Swaps at a nanobody's binding surface against a type 4 pilus pilin

The target is the major pilin of the type 4 pilus from Serratia marcescens, and the sequence below may be one domain of it. The binder is a nanobody, and residues are numbered sequentially along each chain as shown.

Target sequence: MMEAFISGFENVSVDACPKFVSQAGASFFKIVVGSREVKNTEANQDLDMATLANACISNDDGYGGRPITVYFYDK
Starting nanobody: QVQLQESGGGLVQAGGSLRLSCAASGRTSHIETMAWFRQTPGKEREFVAAIDSDGGKELYADSVKGRLTISRGNAKNTVSLQMNVLKPDDTAVYYCAALERKKNNTLLYWGQGTQVTVSS

This is the structural model for those sequences.
Amino acid sequence: MMEAFISGFENVSVDACPKFVSQAGASFFKIVVGSREVKNTEANQDLDMATLANACISNDDGYGGRPITVYFYDK
Amino acid sequence: QVQLQESGGGLVQAGGSLRLSCAASGRTSHIETMAWFRQTPGKEREFVAAIDSDGGKELYADSVKGRLTISRGNAKNTVSLQMNVLKPDDTAVYYCAALERKKNNTLLYWGQGTQVTVSS
């Protein structure tokens, strides 16, 4: 079984989400924003800005900048 | 399928304004996000702005904050991009995008683009 190290970051604002993910996530093989996978190099899914923007805006269940949880996966 | 039609592009002097519109037609009930991107020759498409299905949340690229405003239009499945204080660097083809969630993936639909040219 392959283990992954998971770094979770809570309270990421909608406005900060795309920049945080694109800058901090470069070295990780997989990134999940809320419930949406936005990067997975094992599935040949590179980080795509359209997918990221959608994940950042759509995973906020509340109004007014409800925090987003971002997960970074490393081998 | 979803079809997207942009309108409102053109030539404008720096400091001027334009309003872009995009209408989605076809099977639009599962679109959760509409967005604007832009592209200059030789570069990848650059995110500009996104708006959720209710119009309650908006997201902007840092380079356009305070100058560009995305909004839902009056007509169903329509978005607009109000572009103020335009700079020559805003010159690009502007693409409307619609994003539909399917399982763990996002389906992405693109319009054909509308040219915005900002002269000095």

Every structure here, and every call that a change helps or hurts binding, comes from computation and has not been checked by experiment.

The first mutant carries one swap, I51->Y, in CDR2. In the starting design, I51 sits at the edge of the contact surface and only grazes the target's I57. The swap is expected to reduce affinity, so the starting design remains the incumbent. The model does not settle on a reliable placement for this mutant, so there are no new contacts to read. Tyrosine is much bulkier than isoleucine, and the likely problem is that position 51 has no room for it.

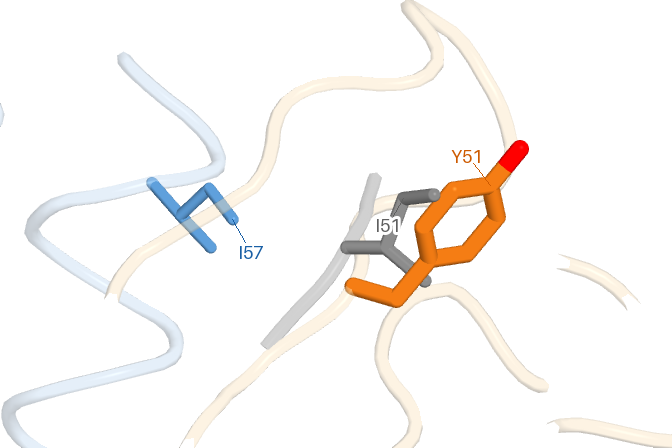
Close-up of I51->Y, with the old side chain in gray, the new one in orange and the target's I57 in blue. The close-ups each come from a single predicted structure, whose polar contacts are dashed; the text goes by what most predictions agree on, which may be fewer bonds.

The next mutant, again built on the starting design, makes two swaps in CDR2: D54->K and K57->V. Before the change, D54 has no lasting contact with the target, while K57 lies against the target's I57. Predicted affinity increases, and both swaps are carried forward into a new incumbent. V57 now nestles against the target's V14, I57 and R66, a wider patch than the lysine covered. K54, like the aspartate before it, makes no lasting contact. A plausible reason for the gain is that valine, being nonpolar, suits V14 and I57 better than a charged lysine does, but the pair was made together and K54's share is unknown.

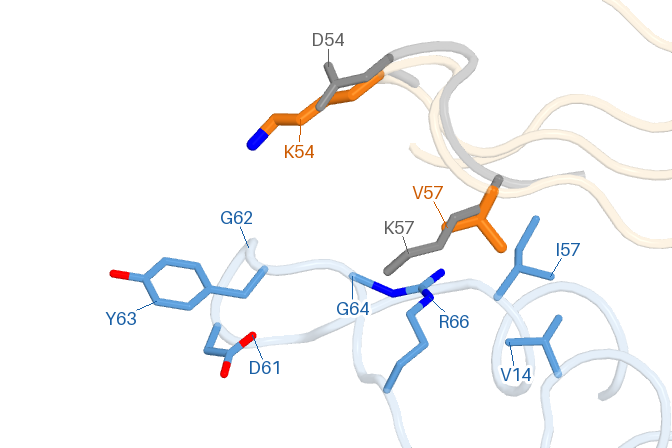
Close-up of K57->V and D54->K, with the target's V14, I57, D61, G62, Y63, G64 and R66.

From this incumbent, a mutant combines V57->R in CDR2 with L108->N in CDR3. V57 has the contacts just described, and L108 rests against the target's A50. This pair is expected to reduce affinity, and the incumbent stands. The new residues are not idle: the R57 side chain hydrogen-bonds to the backbone of the target's I57 and S58 and lies along I57 and G64, while N108 hydrogen-bonds to D48. Elsewhere, the binder's T106 gains contact with T51, and E32 loses its packing against N54. Both swaps replace a nonpolar side chain with a polar one, and the new hydrogen bonds probably don't repay the lost nonpolar contact with V14 and A50. Which swap costs more can't be told.

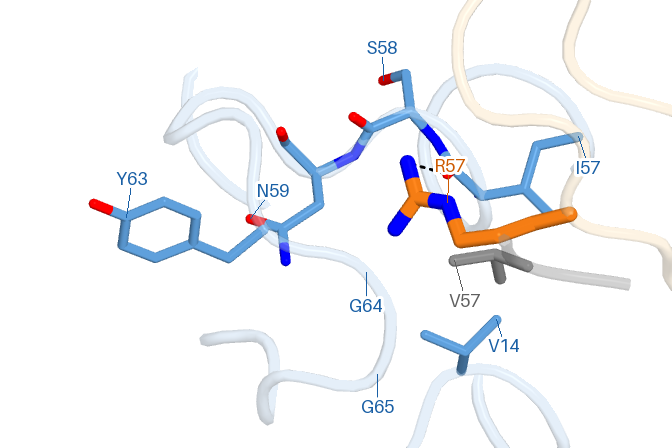
Close-up of V57->R, with the target's V14, I57, S58, N59, Y63, G64 and G65.

Another mutant of the same incumbent pairs two CDR2 swaps to serine, A50->S and L59->S. The binder's A50 just brushes the target's I57. L59 is far more engaged, covering V14, P18, A53 and I57. Here predicted affinity decreases sharply, and neither swap is kept. The modelled complex loses any dependable arrangement. Serine is smaller and more polar than leucine, so it probably can't fill the same nonpolar patch, though A50->S may also contribute.

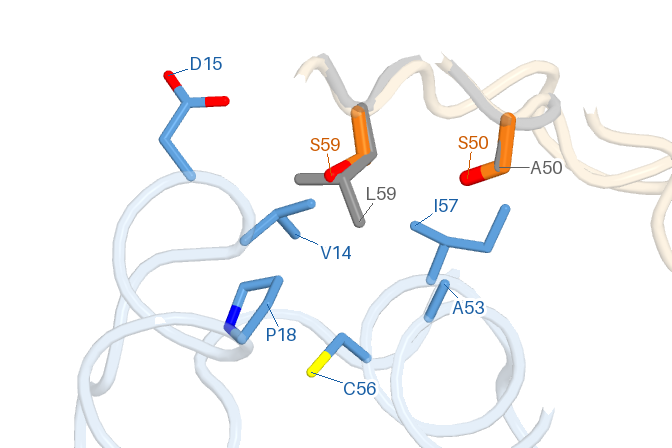
Close-up of L59->S and A50->S laid onto the earlier design's pose, with the target's V14, D15, P18, A53, C56 and I57.

Now CDR1 comes into play, with T33->L alongside D52->Q in CDR2. T33 hydrogen-bonds to the target's N54 and packs against N54 and I57; D52 also leans on I57. The double mutant is expected to reduce affinity by a wide margin, leaving the incumbent unchanged. No trustworthy pose emerges, so the fate of each contact is unknown. One likely factor is that leucine's side chain cannot hydrogen-bond to N54 as threonine's does. The effect of glutamine at 52 can't be separated from it.

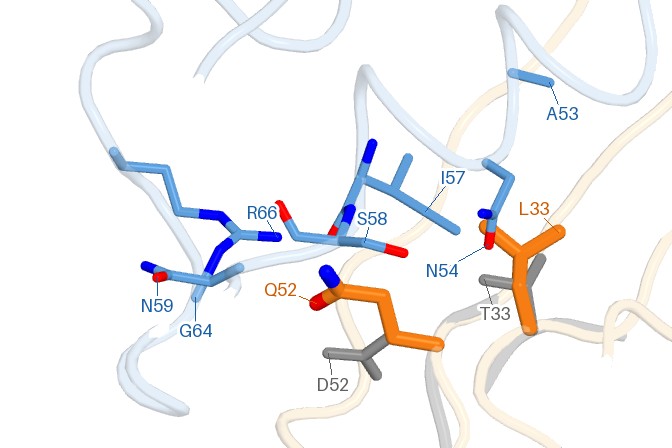
Close-up of T33->L and D52->Q laid onto the earlier design's pose, with the target's A53, N54, I57, S58, N59, G64 and R66.

Two neighbors in CDR1 change together in the following mutant: E32->Y and T33->V. E32 forms a salt bridge with the target's R36, hydrogen-bonds to N54 and packs against it. T33 has the same N54 and I57 contacts as before. Predicted affinity falls by a large amount, and the incumbent holds. Once more the model offers no clear picture of the bound state. Tyrosine carries no negative charge to pair with R36, and valine has no hydroxyl for N54; either loss could matter, and the data do not divide the blame.

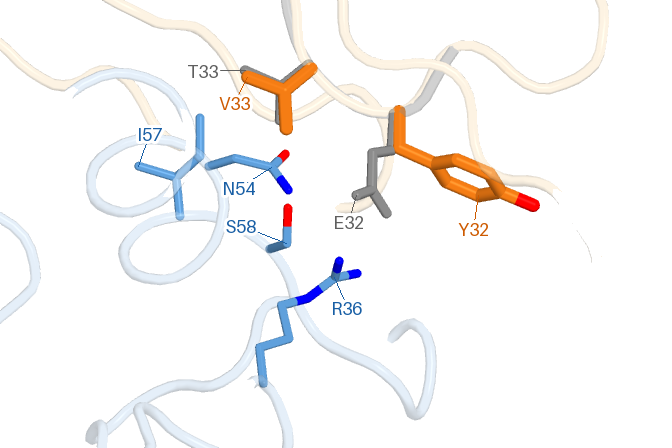
Close-up of E32->Y and T33->V laid onto the earlier design's pose, with the target's R36, N54, I57 and S58.

The next pair joins D52->N in CDR2 to R101->Y in CDR3. D52 packs against the target's I57. R101 has no lasting contact in the incumbent, although in the starting design it lay against R36, placing two positive charges close together. With both swaps in place, affinity is expected to be enhanced, and the pair joins the incumbent. N52 keeps I57, adds packing on Y63, and its side chain hydrogen-bonds to S58 and to the backbone of G62. Y101 settles against R36. Around them, K54 now packs on Y63 and V57 reaches G64, while V57 and L59 both let go of V14, and E32 trades packing on N54 for packing on S58. Tyrosine probably suits R36 because it offers an aromatic ring without a repelling positive charge. How the gain splits between the two swaps is not known.

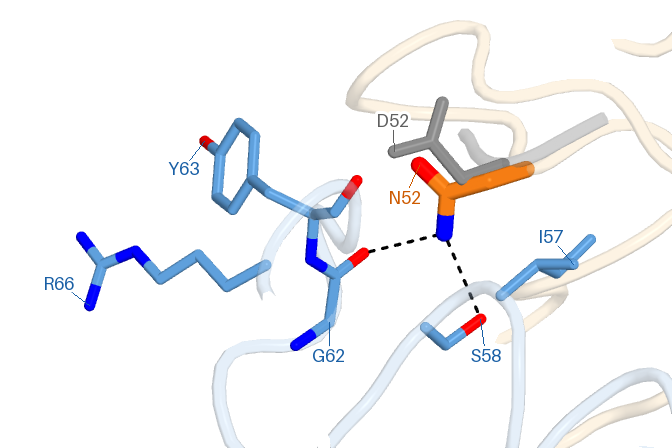
Close-up of D52->N, with the target's I57, S58, G62, Y63 and R66.

On this new incumbent, a mutant tests T33->Y in CDR1 with Y101->D in CDR3. T33 now hydrogen-bonds to both N54 and S58 of the target and packs on N54 and I57; Y101 rests on R36. The result is a large predicted loss of affinity, and both swaps are dropped. The complex has no well-defined model. Tyrosine has a hydroxyl, as threonine does, but it is much larger, so crowding at position 33 is a reasonable guess. Aspartate could in principle attract R36, yet any such benefit doesn't rescue the pair.

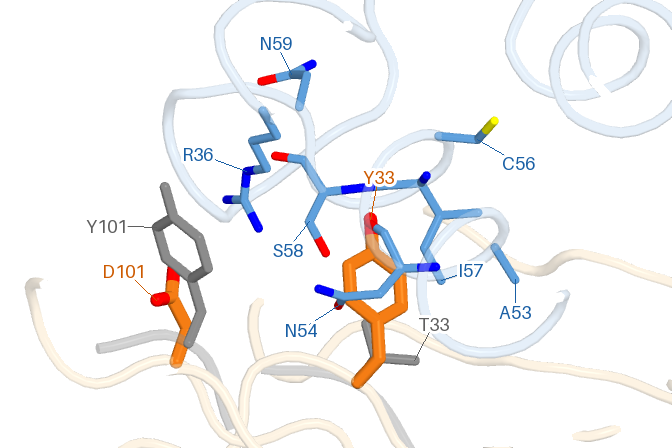
Close-up of T33->Y and Y101->D laid onto the earlier design's pose, with the target's R36, A53, N54, C56, I57, S58 and N59.

Back in CDR2, I51->A is combined with G55->A. Neither original residue does much at the surface: I51 skims the target's I57, and G55 skims Y63. Even so, the mutant is expected to reduce affinity greatly, and the incumbent is retained. Its bound arrangement cannot be modelled with confidence. The slight contacts of the old residues don't account for so large a drop. Alanine is much smaller than isoleucine, so a gap left at position 51 is one possibility, but G55->A may be just as important.

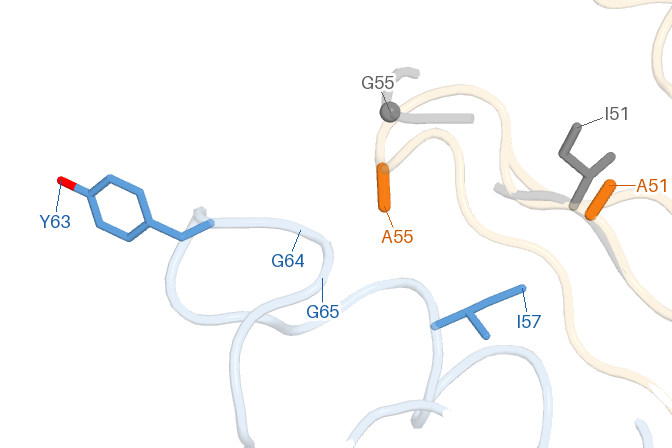
Close-up of G55->A and I51->A, with the target's I57, Y63, G64 and G65.

A single swap follows, L59->D in CDR2. In the incumbent, L59 covers the target's P18, A53 and I57. Predicted affinity decreases by a large margin, and L59 stays. No reliable complex is found for the mutant. Since nothing else changes, the loss belongs to this swap, and the likely reason is simple: a negative charge is poorly suited to a patch of nonpolar side chains.

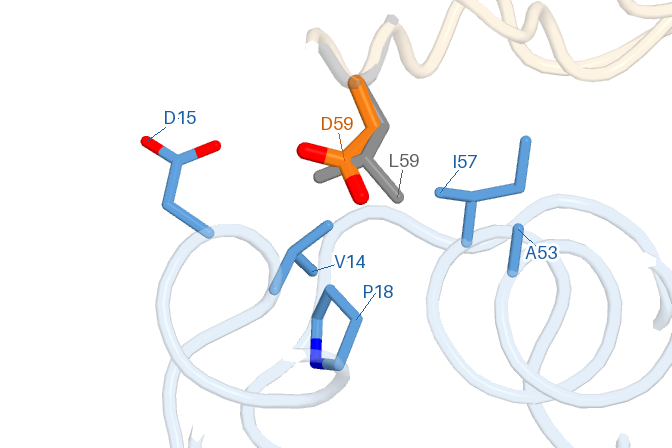
Close-up of L59->D laid onto the earlier design's pose, with the target's V14, D15, P18, A53 and I57.

E32->Y returns in the next mutant, this time with E58->L in CDR2. E32 bridges to the target's R36, hydrogen-bonds to N54 and packs on S58, whereas E58 merely touches D15. This mutant too is expected to bind far more weakly, and the incumbent goes on unchanged. The model again fails to place it dependably. Loss of the charge pairing with R36 is a likely contributor, but E58->L is present as well, so E32->Y has still not been tested alone.

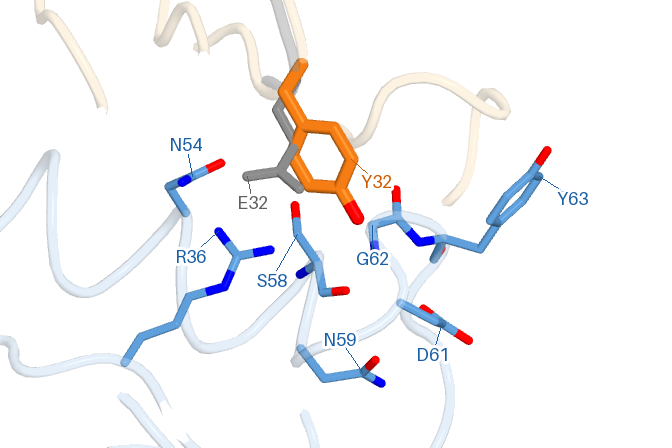
Close-up of E32->Y laid onto the earlier design's pose, with the target's R36, N54, S58, N59, D61, G62 and Y63.

Position 33 in CDR1 is then changed by itself, T33->S. The threonine hydrogen-bonds to the target's N54 and S58 and packs on N54 and I57. Predicted affinity increases, and S33 enters the incumbent. The serine keeps the hydrogen bond to N54 but gives up the one to S58 and the packing, while V57 regains contact with V14. On a simple tally, these contacts don't explain the improvement. Serine is slightly smaller than threonine, which may ease the fit here while leaving a hydroxyl for N54.

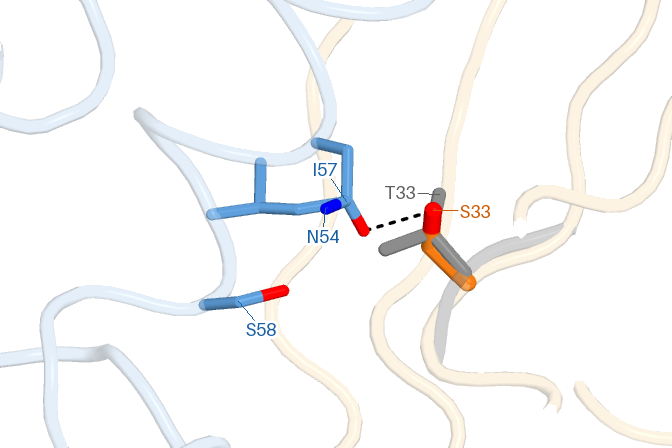
Close-up of T33->S, with the target's N54, I57 and S58.

The next mutant of the updated incumbent changes CDR3 twice, with L99->H and T106->D. L99 packs against the target's A50 and N54, and T106 only just meets T51. Together the swaps are expected to reduce affinity, so neither is adopted. H99 retains the packing on A50 and N54 and its side chain adds a hydrogen bond to the backbone of A50; D106 makes no more of T51 than threonine did. The visible contacts therefore don't explain the loss, though histidine's greater polarity may suit this spot less well.

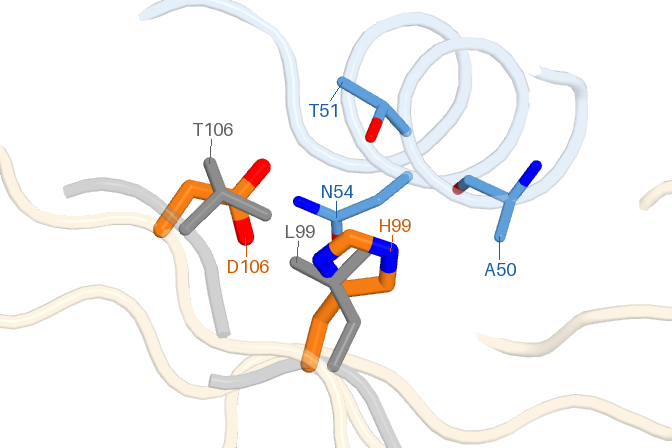
Close-up of L99->H and T106->D, with the target's A50, T51 and N54.

T106->D appears again, now paired with G55->S in CDR2. As before, T106 and G55 have only marginal contact, with T51 and Y63 respectively. Predicted affinity decreases, and the incumbent is kept. D106 this time hydrogen-bonds to the target's Q45 and T51 and packs on T51, and S55 grazes I57, D60 and G62. Y101 gains a hydrogen bond to the backbone of E37. Meanwhile, N52 loses its packing on Y63 and exchanges its hydrogen bond to the backbone of G62 for one to the backbone of I57, and E32 leaves S58. The disturbed contacts of N52 may outweigh the gains, but which swap is responsible remains open.

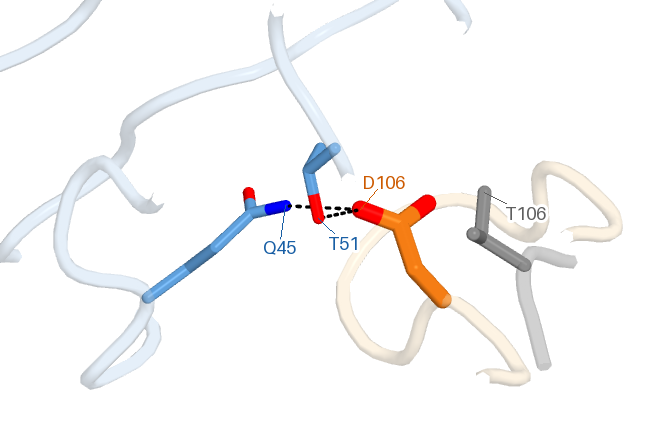
Close-up of T106->D, with the target's Q45 and T51.

L99->H is next made alone, starting from the same L99 contacts with the target's A50 and N54. On its own it is expected to reduce affinity, and the leucine remains. H99 shows the same picture as in the earlier pair: packing on A50 and N54 is preserved, with an added hydrogen bond to the backbone of A50. So this swap is unfavorable without any help from T106->D. Again the contacts give no clear cause; a nonpolar side chain may simply suit this place better.

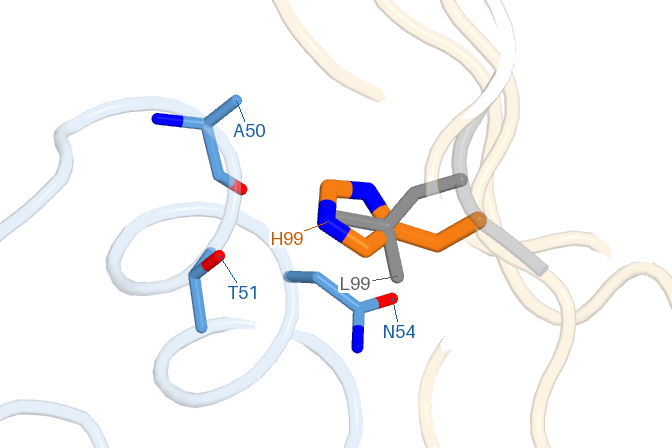
Close-up of L99->H, with the target's A50, T51 and N54.

One more mutant pairs N52->Y with L59->S, both in CDR2. N52 packs on the target's I57 and Y63 and hydrogen-bonds to S58 and to the backbone of G62, while L59 covers P18, A53 and I57. Predicted affinity drops steeply, and the incumbent keeps both original residues. No dependable pose is available. Serine probably leaves the nonpolar patch poorly filled, and tyrosine is far larger than asparagine, so either swap could be at fault.

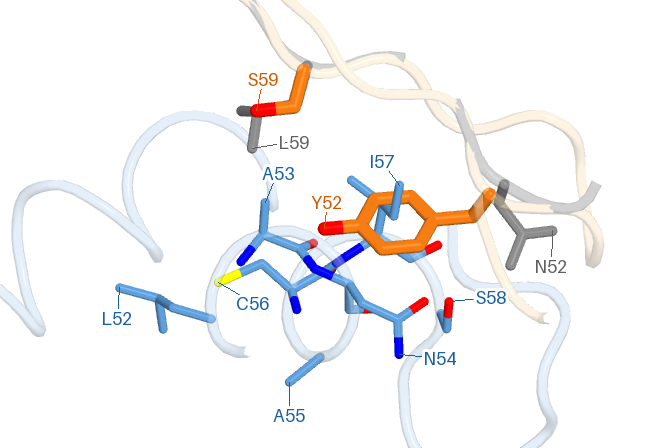
Close-up of N52->Y and L59->S laid onto the earlier design's pose, with the target's L52, A53, N54, A55, C56, I57 and S58.

The overall best is therefore the design reached with T33->S. It carries five swaps relative to the start, T33->S, D52->N, D54->K, K57->V and R101->Y, and its predicted affinity is much higher than the starting design's.

Final nanobody: QVQLQESGGGLVQAGGSLRLSCAASGRTSHIESMAWFRQTPGKEREFVAAINSKGGVELYADSVKGRLTISRGNAKNTVSLQMNVLKPDDTAVYYCAALEYKKNNTLLYWGQGTQVTVSS

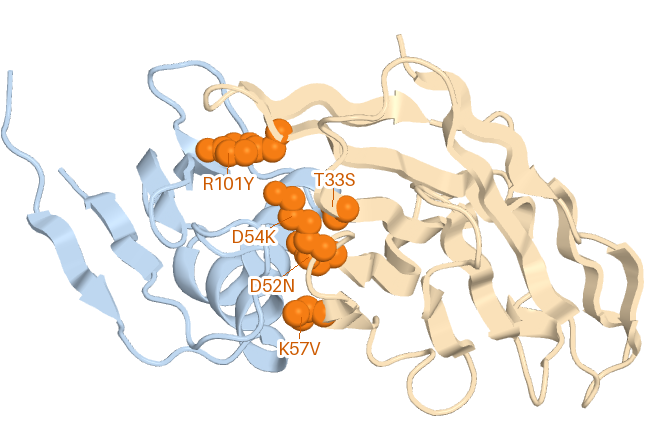
The whole final complex, with the target in pale blue, the binder in pale orange and the side chains that differ from the start as orange spheres.

What does this target want from a binder? The predictions favor a nonpolar center with polar and charged partners around it. L59 covers the target's P18, A53 and I57, and aspartate there is strongly unfavorable even alone; serine appears only in pairs that also fare badly. L99 belongs against A50 and N54, since histidine alone is worse. Position 57 seems to prefer a compact nonpolar side chain such as valine, near V14 and I57, over lysine or arginine, though both comparisons include a second swap. L108, beside A50, probably should stay nonpolar too, with the same caution.

Position 33 favors a small side chain with a hydroxyl facing N54. Serine alone beats threonine, while leucine, valine and tyrosine all sit in mutants that lose heavily. At position 52, asparagine is the best choice seen, reaching S58, G62 and Y63, but it was never tested apart from a companion swap. Near R36, the predictions favor a negative charge at E32 and an aromatic ring at Y101. The evidence for each comes from paired swaps, and a positive charge at 101 looks best avoided.

Residues with little contact deserve care as well. I51 tolerates neither tyrosine alone nor alanine in a pair, and changes at G55 appear only in losing pairs. The salt bridge from D62 to the target's K19, and the packing of F37 and F47 on M49, A50 and A53, were never varied; keeping them is sensible, but their importance is untested. The broader lesson is that an added hydrogen bond is no guarantee of a gain: R57, N108, H99 and D106 all make new ones in mutants predicted to bind less well.